Mutations in a minibinder against a bacterial UBC core domain-containing protein

Target, a UBC core domain-containing protein from bacteria: MLPAIDEDHLRARAPDSVVSLDGGMICVLIPSFPLPANFTKTNADLLLRLSPGYPDVPPDMWWFEPPVLRADGRPIAATDVHENYLGRTWQRWSRHLAPGQWRSGIDSLESFLALVRKELEMAAKVLAA

Starting binder: MEEIRRILEEILNFLKKSLIFLQHRYRELGGEGNKELDREYHQQADELNEMMMMVMMMMEKLQ

A model of the two together, with the target as the first chain:
Amino acid sequence: MLPAIDEDHLRARAPDSVVSLDGGMICVLIPSFPLPANFTKTNADLLLRLSPGYPDVPPDMWWFEPPVLRADGRPIAATDVHENYLGRTWQRWSRHLAPGQWRSGIDSLESFLALVRKELEMAAKVLAA
Amino acid sequence: MEEIRRILEEILNFLKKSLIFLQHRYRELGGEGNKELDREYHQQADELNEMMMMVMMMMEKLQ
Repeated sequence: MLPAIDEDHLRARAPDSVVSLDGGMICVLIPSFPLPANFTKTNADLLLRLSPGYPDVPPDMWWFEPPVLRADGRPIAATDVHENYLGRTWQRWSRHLAPGQWRSGIDSLESFLALVRKELEMAAKVLAA
Repeated sequence: MEEIRRILEEILNFLKKSLIFLQHRYRELGGEGNKELDREYHQQADELNEMMMMVMMMMEKLQ
């Protein structure tokens, strides 16, 4: 189902993760994913929904439950959509890879999760006025 | 049997390329700021992924 490199990564770094099939997608649930400072919570469950064509088809977007919200109440761009998967309601983070950013056979869930962490750090920043 | 497998592989590759194109086009158009485009993208992506799963299951049965 997943490439061996991704299974090994999840086993090593997210041993509580659950991989399942739902509606033609490979779903990777990573419980209690750590969040940086400046959000209302310290962690949230992270859902990745991968195409059956993964890794040739890159991952697209990610989902959190409970919603990841800034502690200062300012909105986070493109996180206002909520979707139902696996019997739960998830906050969708609509972020997309640029053309050429994903390299099949090189990039993996490890590199995608690094992007998720980078986007969380960026969303957490307080811009100096 | 081999011919059918090759056709299914070609269909699968086409579906993969189509979905990658759709992802990049949606990003290019700034679709997350447009609820109609977002809905259309999500629906089209779901359809392509369902077709990919179907083709992969058919190829598995030909093993």

All structures and effects reported here were computationally predicted, not measured.

Design 1. The complex between the target and the binder bearing Q23W and N49F was predicted to be far looser than with the starting binder. Binder Q23 had grazed target V57, P58 and D60, while binder N49 had packed against target M25, S51 and P52 and hydrogen-bonded to S51. The aromatic replacements may have been too bulky, but the mutant could not be placed reliably.

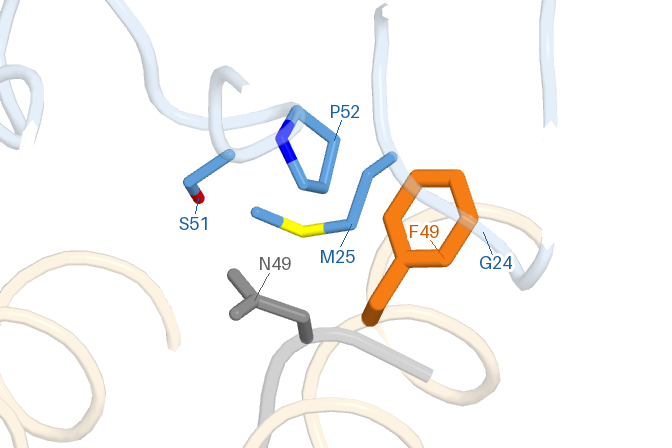
Binder N49F, with the old side chain in gray, the new in orange, and target G24, M25, S51 and P52 in blue. Throughout, dashed lines are the polar contacts of just the one model drawn; some don't hold up in repeat predictions, and the text doesn't count them.

Design 2. Q23Y and N49L were flagged for a large predicted loss of affinity against the starting binder. Again, no dependable binding mode emerged. Leucine cannot reproduce the side-chain hydrogen bond to target S51, although either mutation could have been responsible.

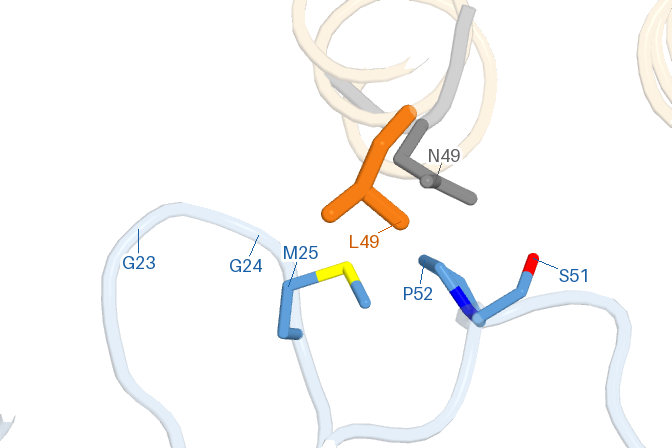
Binder N49L, superimposed on the earlier design's pose, with target G23, G24, M25, S51 and P52.

Design 3. With Q23M, E28R and E32S, predicted binding improved, and this design became the current lead. Binder M23 packed against target P58 and D60, which glutamine had only brushed, suggesting that a flexible, nonpolar chain fitted better. Binder position 28 made no lasting contact before or after, and S32 gave up the glutamate's packing against target A78 and S94.

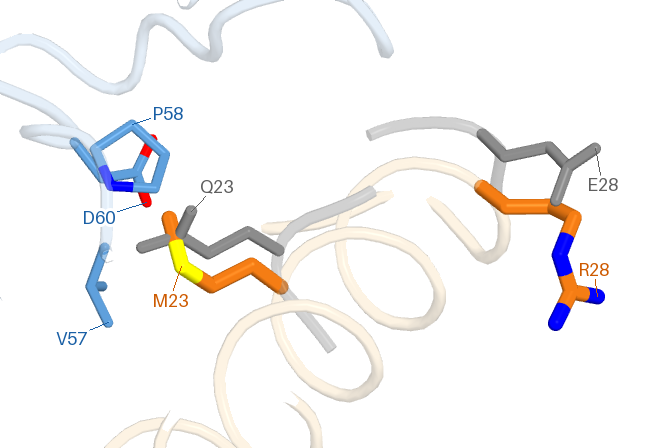
Binder Q23M and E28R with target V57, P58 and D60.

Design 4. In short, R27E and D38N gave much worse predicted binding than the current lead. Binder E27 lay against target H96 and A98, as arginine had, but D38N reduced a salt bridge with target R92 to a hydrogen bond. The lost ion pair or the charge reversal may have outweighed new packing of binder Y41 against target D60 and H96.

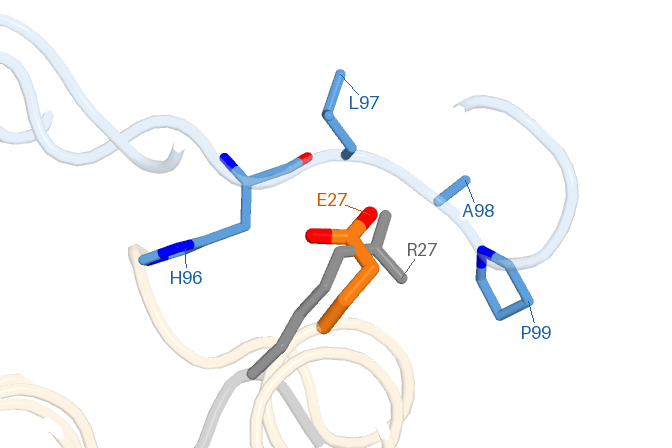
Binder R27E with target H96, L97, A98 and P99.

Design 5. I20L, M23R and Y41N were a large loss for modelled binding. Binder L20 gained packing against target P58, while R23 exchanged methionine's packing there for a hydrogen bond to the proline's backbone. Binder N41 lost the tyrosine's faint contact with target D60. Binder H24 and H42 also disengaged from target P99 and M61, respectively, suggesting a broader disturbance of the fit.

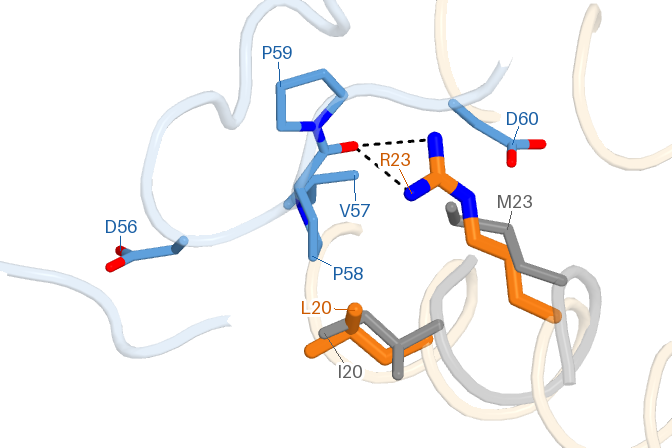
Binder M23R and I20L with target D56, V57, P58, P59 and D60.

Design 6. Introduced into the current lead, I20V and R27Y improved predicted binding and were carried forward. Binder V20 packed against target V57, whereas isoleucine had skimmed target D56 and P58. Binder Y27 kept the arginine's contacts with target H96 and A98 and added L97 and P99, perhaps because a broad ring covered this loop better. Binder S32 gained a hydrogen bond to target H96.

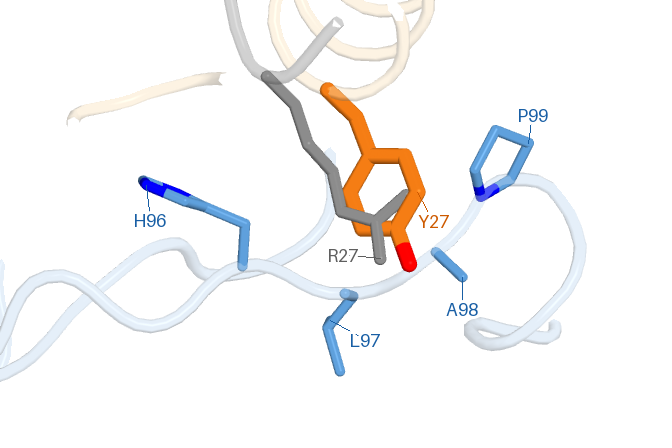
Binder R27Y with target H96, L97, A98 and P99.

Design 7. The complex carrying binder mutations K16R, Y26T and M56V was expected to be far looser than with the current lead. Binder R16 preserved the lysine's contacts, including the salt bridge to target D56. The shorter binder T26 and V56 no longer reached target H96 and P52, respectively, making lost packing the likelier cause.

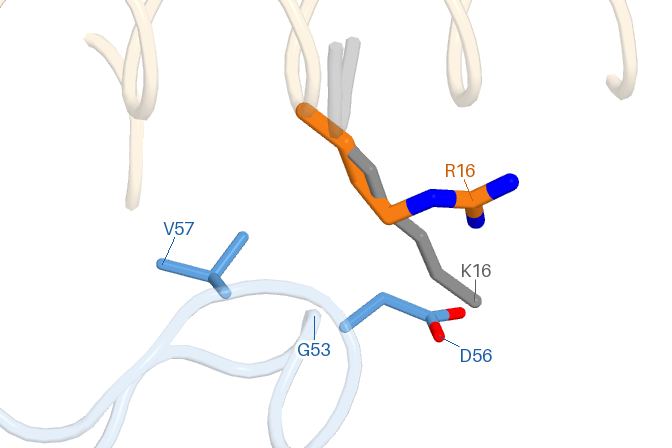
Binder K16R with target G53, D56 and V57.

Design 8. K16Q, Y27M and S32V were flagged for a steep fall in predicted affinity. Neutral binder Q16 retained its packing but lost the salt bridge to target D56. Binder M27 relinquished target A98 and P99, and binder V32 lacked the serine's hydrogen bond to target H96. Any of these losses could have contributed.

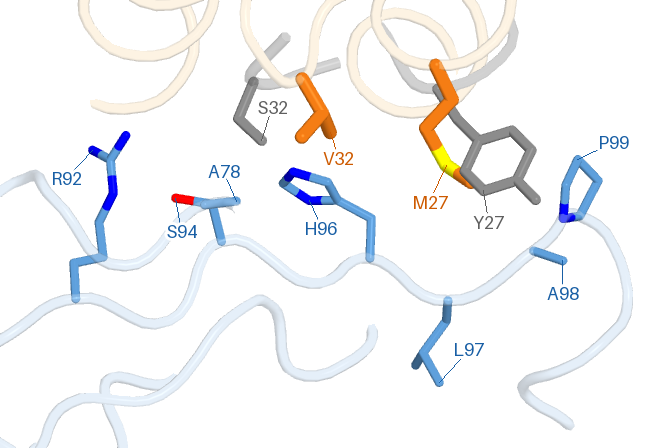
Binder Y27M and S32V with target A78, R92, S94 and H96 to P99.

Design 9. With L19E and Y41R, computed binding weakened. Binder E19 stayed against target V57 and added a hydrogen bond to target S51. Binder R41 formed a salt bridge with target D60, which tyrosine had scarcely contacted, but also approached target R92. Repulsion between the arginines, partial burial of the glutamate, or lost contacts from binder Y26 and S32 to target H96 may have outweighed the new bonds.

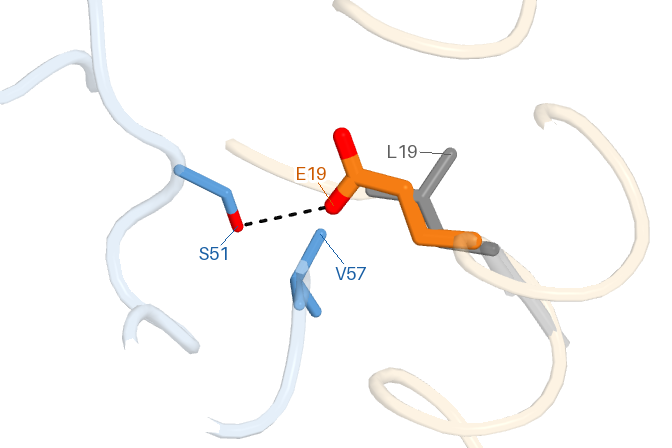
Binder L19E with target S51 and V57.

Design 10. In brief, I4M, L19F and S32D gave far worse predicted binding. Binder position 4 remained outside the interface, F19 added target S51 to the leucine's contact with target V57, and binder D32 kept the hydrogen bond to target H96. Binder V20 slipped off target V57, but the contacts did not explain so large a decline.

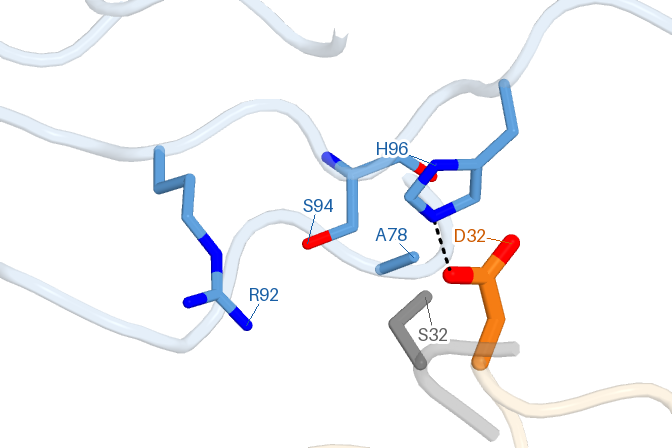
Binder S32D with target A78, R92, S94 and H96.

Design 11. N49L and M53L were a major loss for predicted binding. Binder L49 still touched target S51 but lost the hydrogen bond to it, along with packing against target M25 and P52. Binder L53 retained target G24 and P52 but not L21. Branched leucines may have suited this patch less well than a small amide and a flexible methionine.

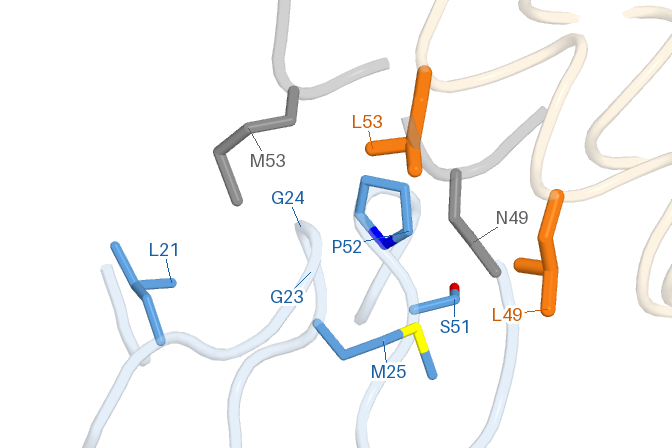
Binder N49L and M53L with target L21, G23, G24, M25, S51 and P52.

Design 12. Introduced together, Y27I and E50R were about neutral for predicted binding and were not retained. Of the tyrosine's partners, binder I27 kept only target H96, and binder S32 lost its hydrogen bond to that residue. Binder R50 newly brushed target G23 and G24, and binder M53 gained target M25. Either these gains compensated or the lost contacts were dispensable.

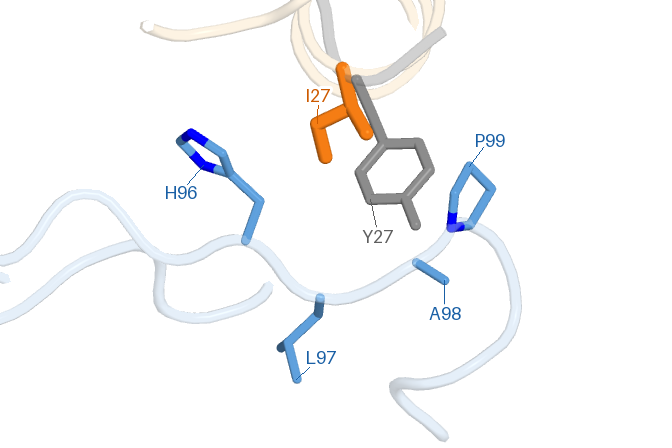
Binder Y27I with target H96, L97, A98 and P99.

Design 13. The complex with the binder bearing H24L, N49H and E50Q was modelled as much looser than with the current lead. Binder L24 still met target P99, and binder position 50 stayed unengaged. Binder H49 kept the hydrogen bond to target S51 but lost target P52, while binder K16 and V20 lost target G53 and V57, respectively. Shape, as well as hydrogen bonding, may therefore have mattered at binder position 49.

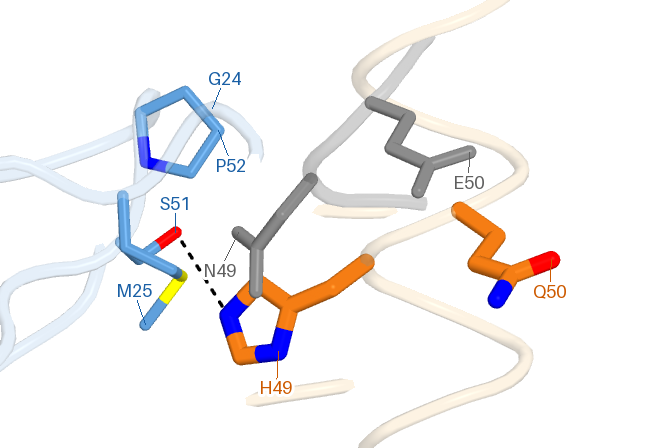
Binder N49H and E50Q with target G24, M25, S51 and P52.

Design 14. Y26W, H42N and M52Y were flagged for lower predicted affinity. Binder W26 kept target H96 and reached target M61, while binder N42 left that methionine and hydrogen-bonded to target E83. Binder Y52 kept target P52 but exchanged target V57 for G53. The larger rings may have shifted the fit, since binder K16, V20 and S32 also lost contacts.

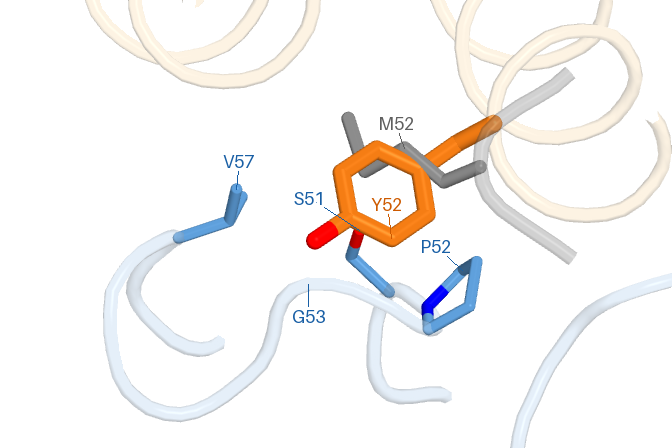
Binder M52Y with target S51, P52, G53 and V57.

Design 15. L19F, K35M and H42Y were a large loss for computed binding. Binder F19 remained against target V57, and binder M35 lost a marginal contact with target D80. Binder Y42 added target R92 to the histidine's contact with target M61. However, binder V20 lost target V57, and binder Y26 and S32 lost target H96, possibly through crowding by the new rings.

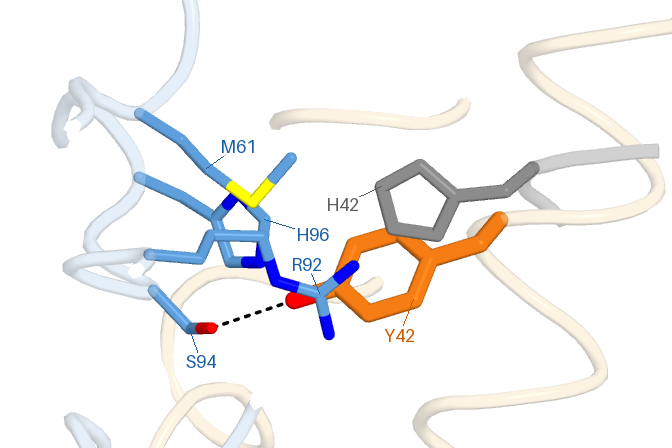
Binder H42Y with target M61, R92, S94 and H96.

Design 16. In short, H42M, A45K and E50Q gave better predicted binding and were kept. Binder M42 maintained packing against target M61, and binder Q50 only grazed target G23. Where alanine had made no steady contact, binder K45 formed a salt bridge with target D60, a plausible source of the gain, though not tested alone. Binder Y41 also hydrogen-bonded to target D60, as it had in several unfavorable designs.

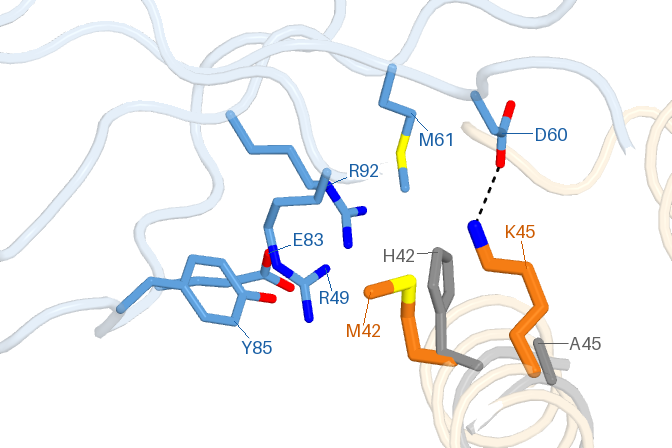
Binder H42M and A45K with target R49, D60, M61, E83, Y85 and R92.

Design 16 was the best overall and was predicted to bind far better than the starting binder, with a confidently modelled interface. It carried I20V, Q23M, R27Y, E28R, E32S, H42M, A45K and E50Q.

Final binder: MEEIRRILEEILNFLKKSLVFLMHRYYRLGGSGNKELDREYMQQKDELNQMMMMVMMMMEKLQ

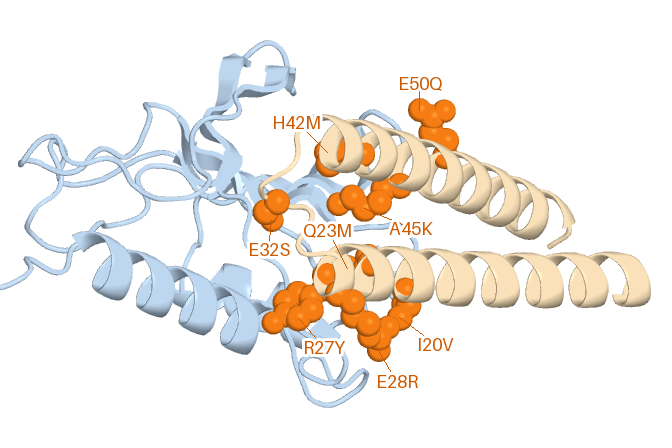
The final complex, with the target in pale blue, the binder in pale orange, and side chains differing from the start as orange spheres.

Because mutations were made in groups, the preferences at individual positions were inferred. The predictions favored complementary charges, pairing binder K16, K45 and D38 with target D56, D60 and R92, respectively. They also favored nonpolar side chains of moderate size: binder L19, V20 and M23 along target V57 and P58, binder M42 against target M61, and binder M52, M53 and M56 around target P52. Binder H24, Y26 and Y27 placed rings along the target loop from H96 to P99, although Y27I was tolerated alongside E50R. Polar binder N49, S32 and Y41 supplied hydrogen bonds to target S51, H96 and D60, respectively.

The predictions disfavored designs that replaced binder N49, neutralized binder K16 or D38, shortened binder Y26 and M56, or brought a positive charge close to target R92. Designs with large aromatic residues at binder positions 19, 23, 42 or 52 also fared worse, even where they added contacts.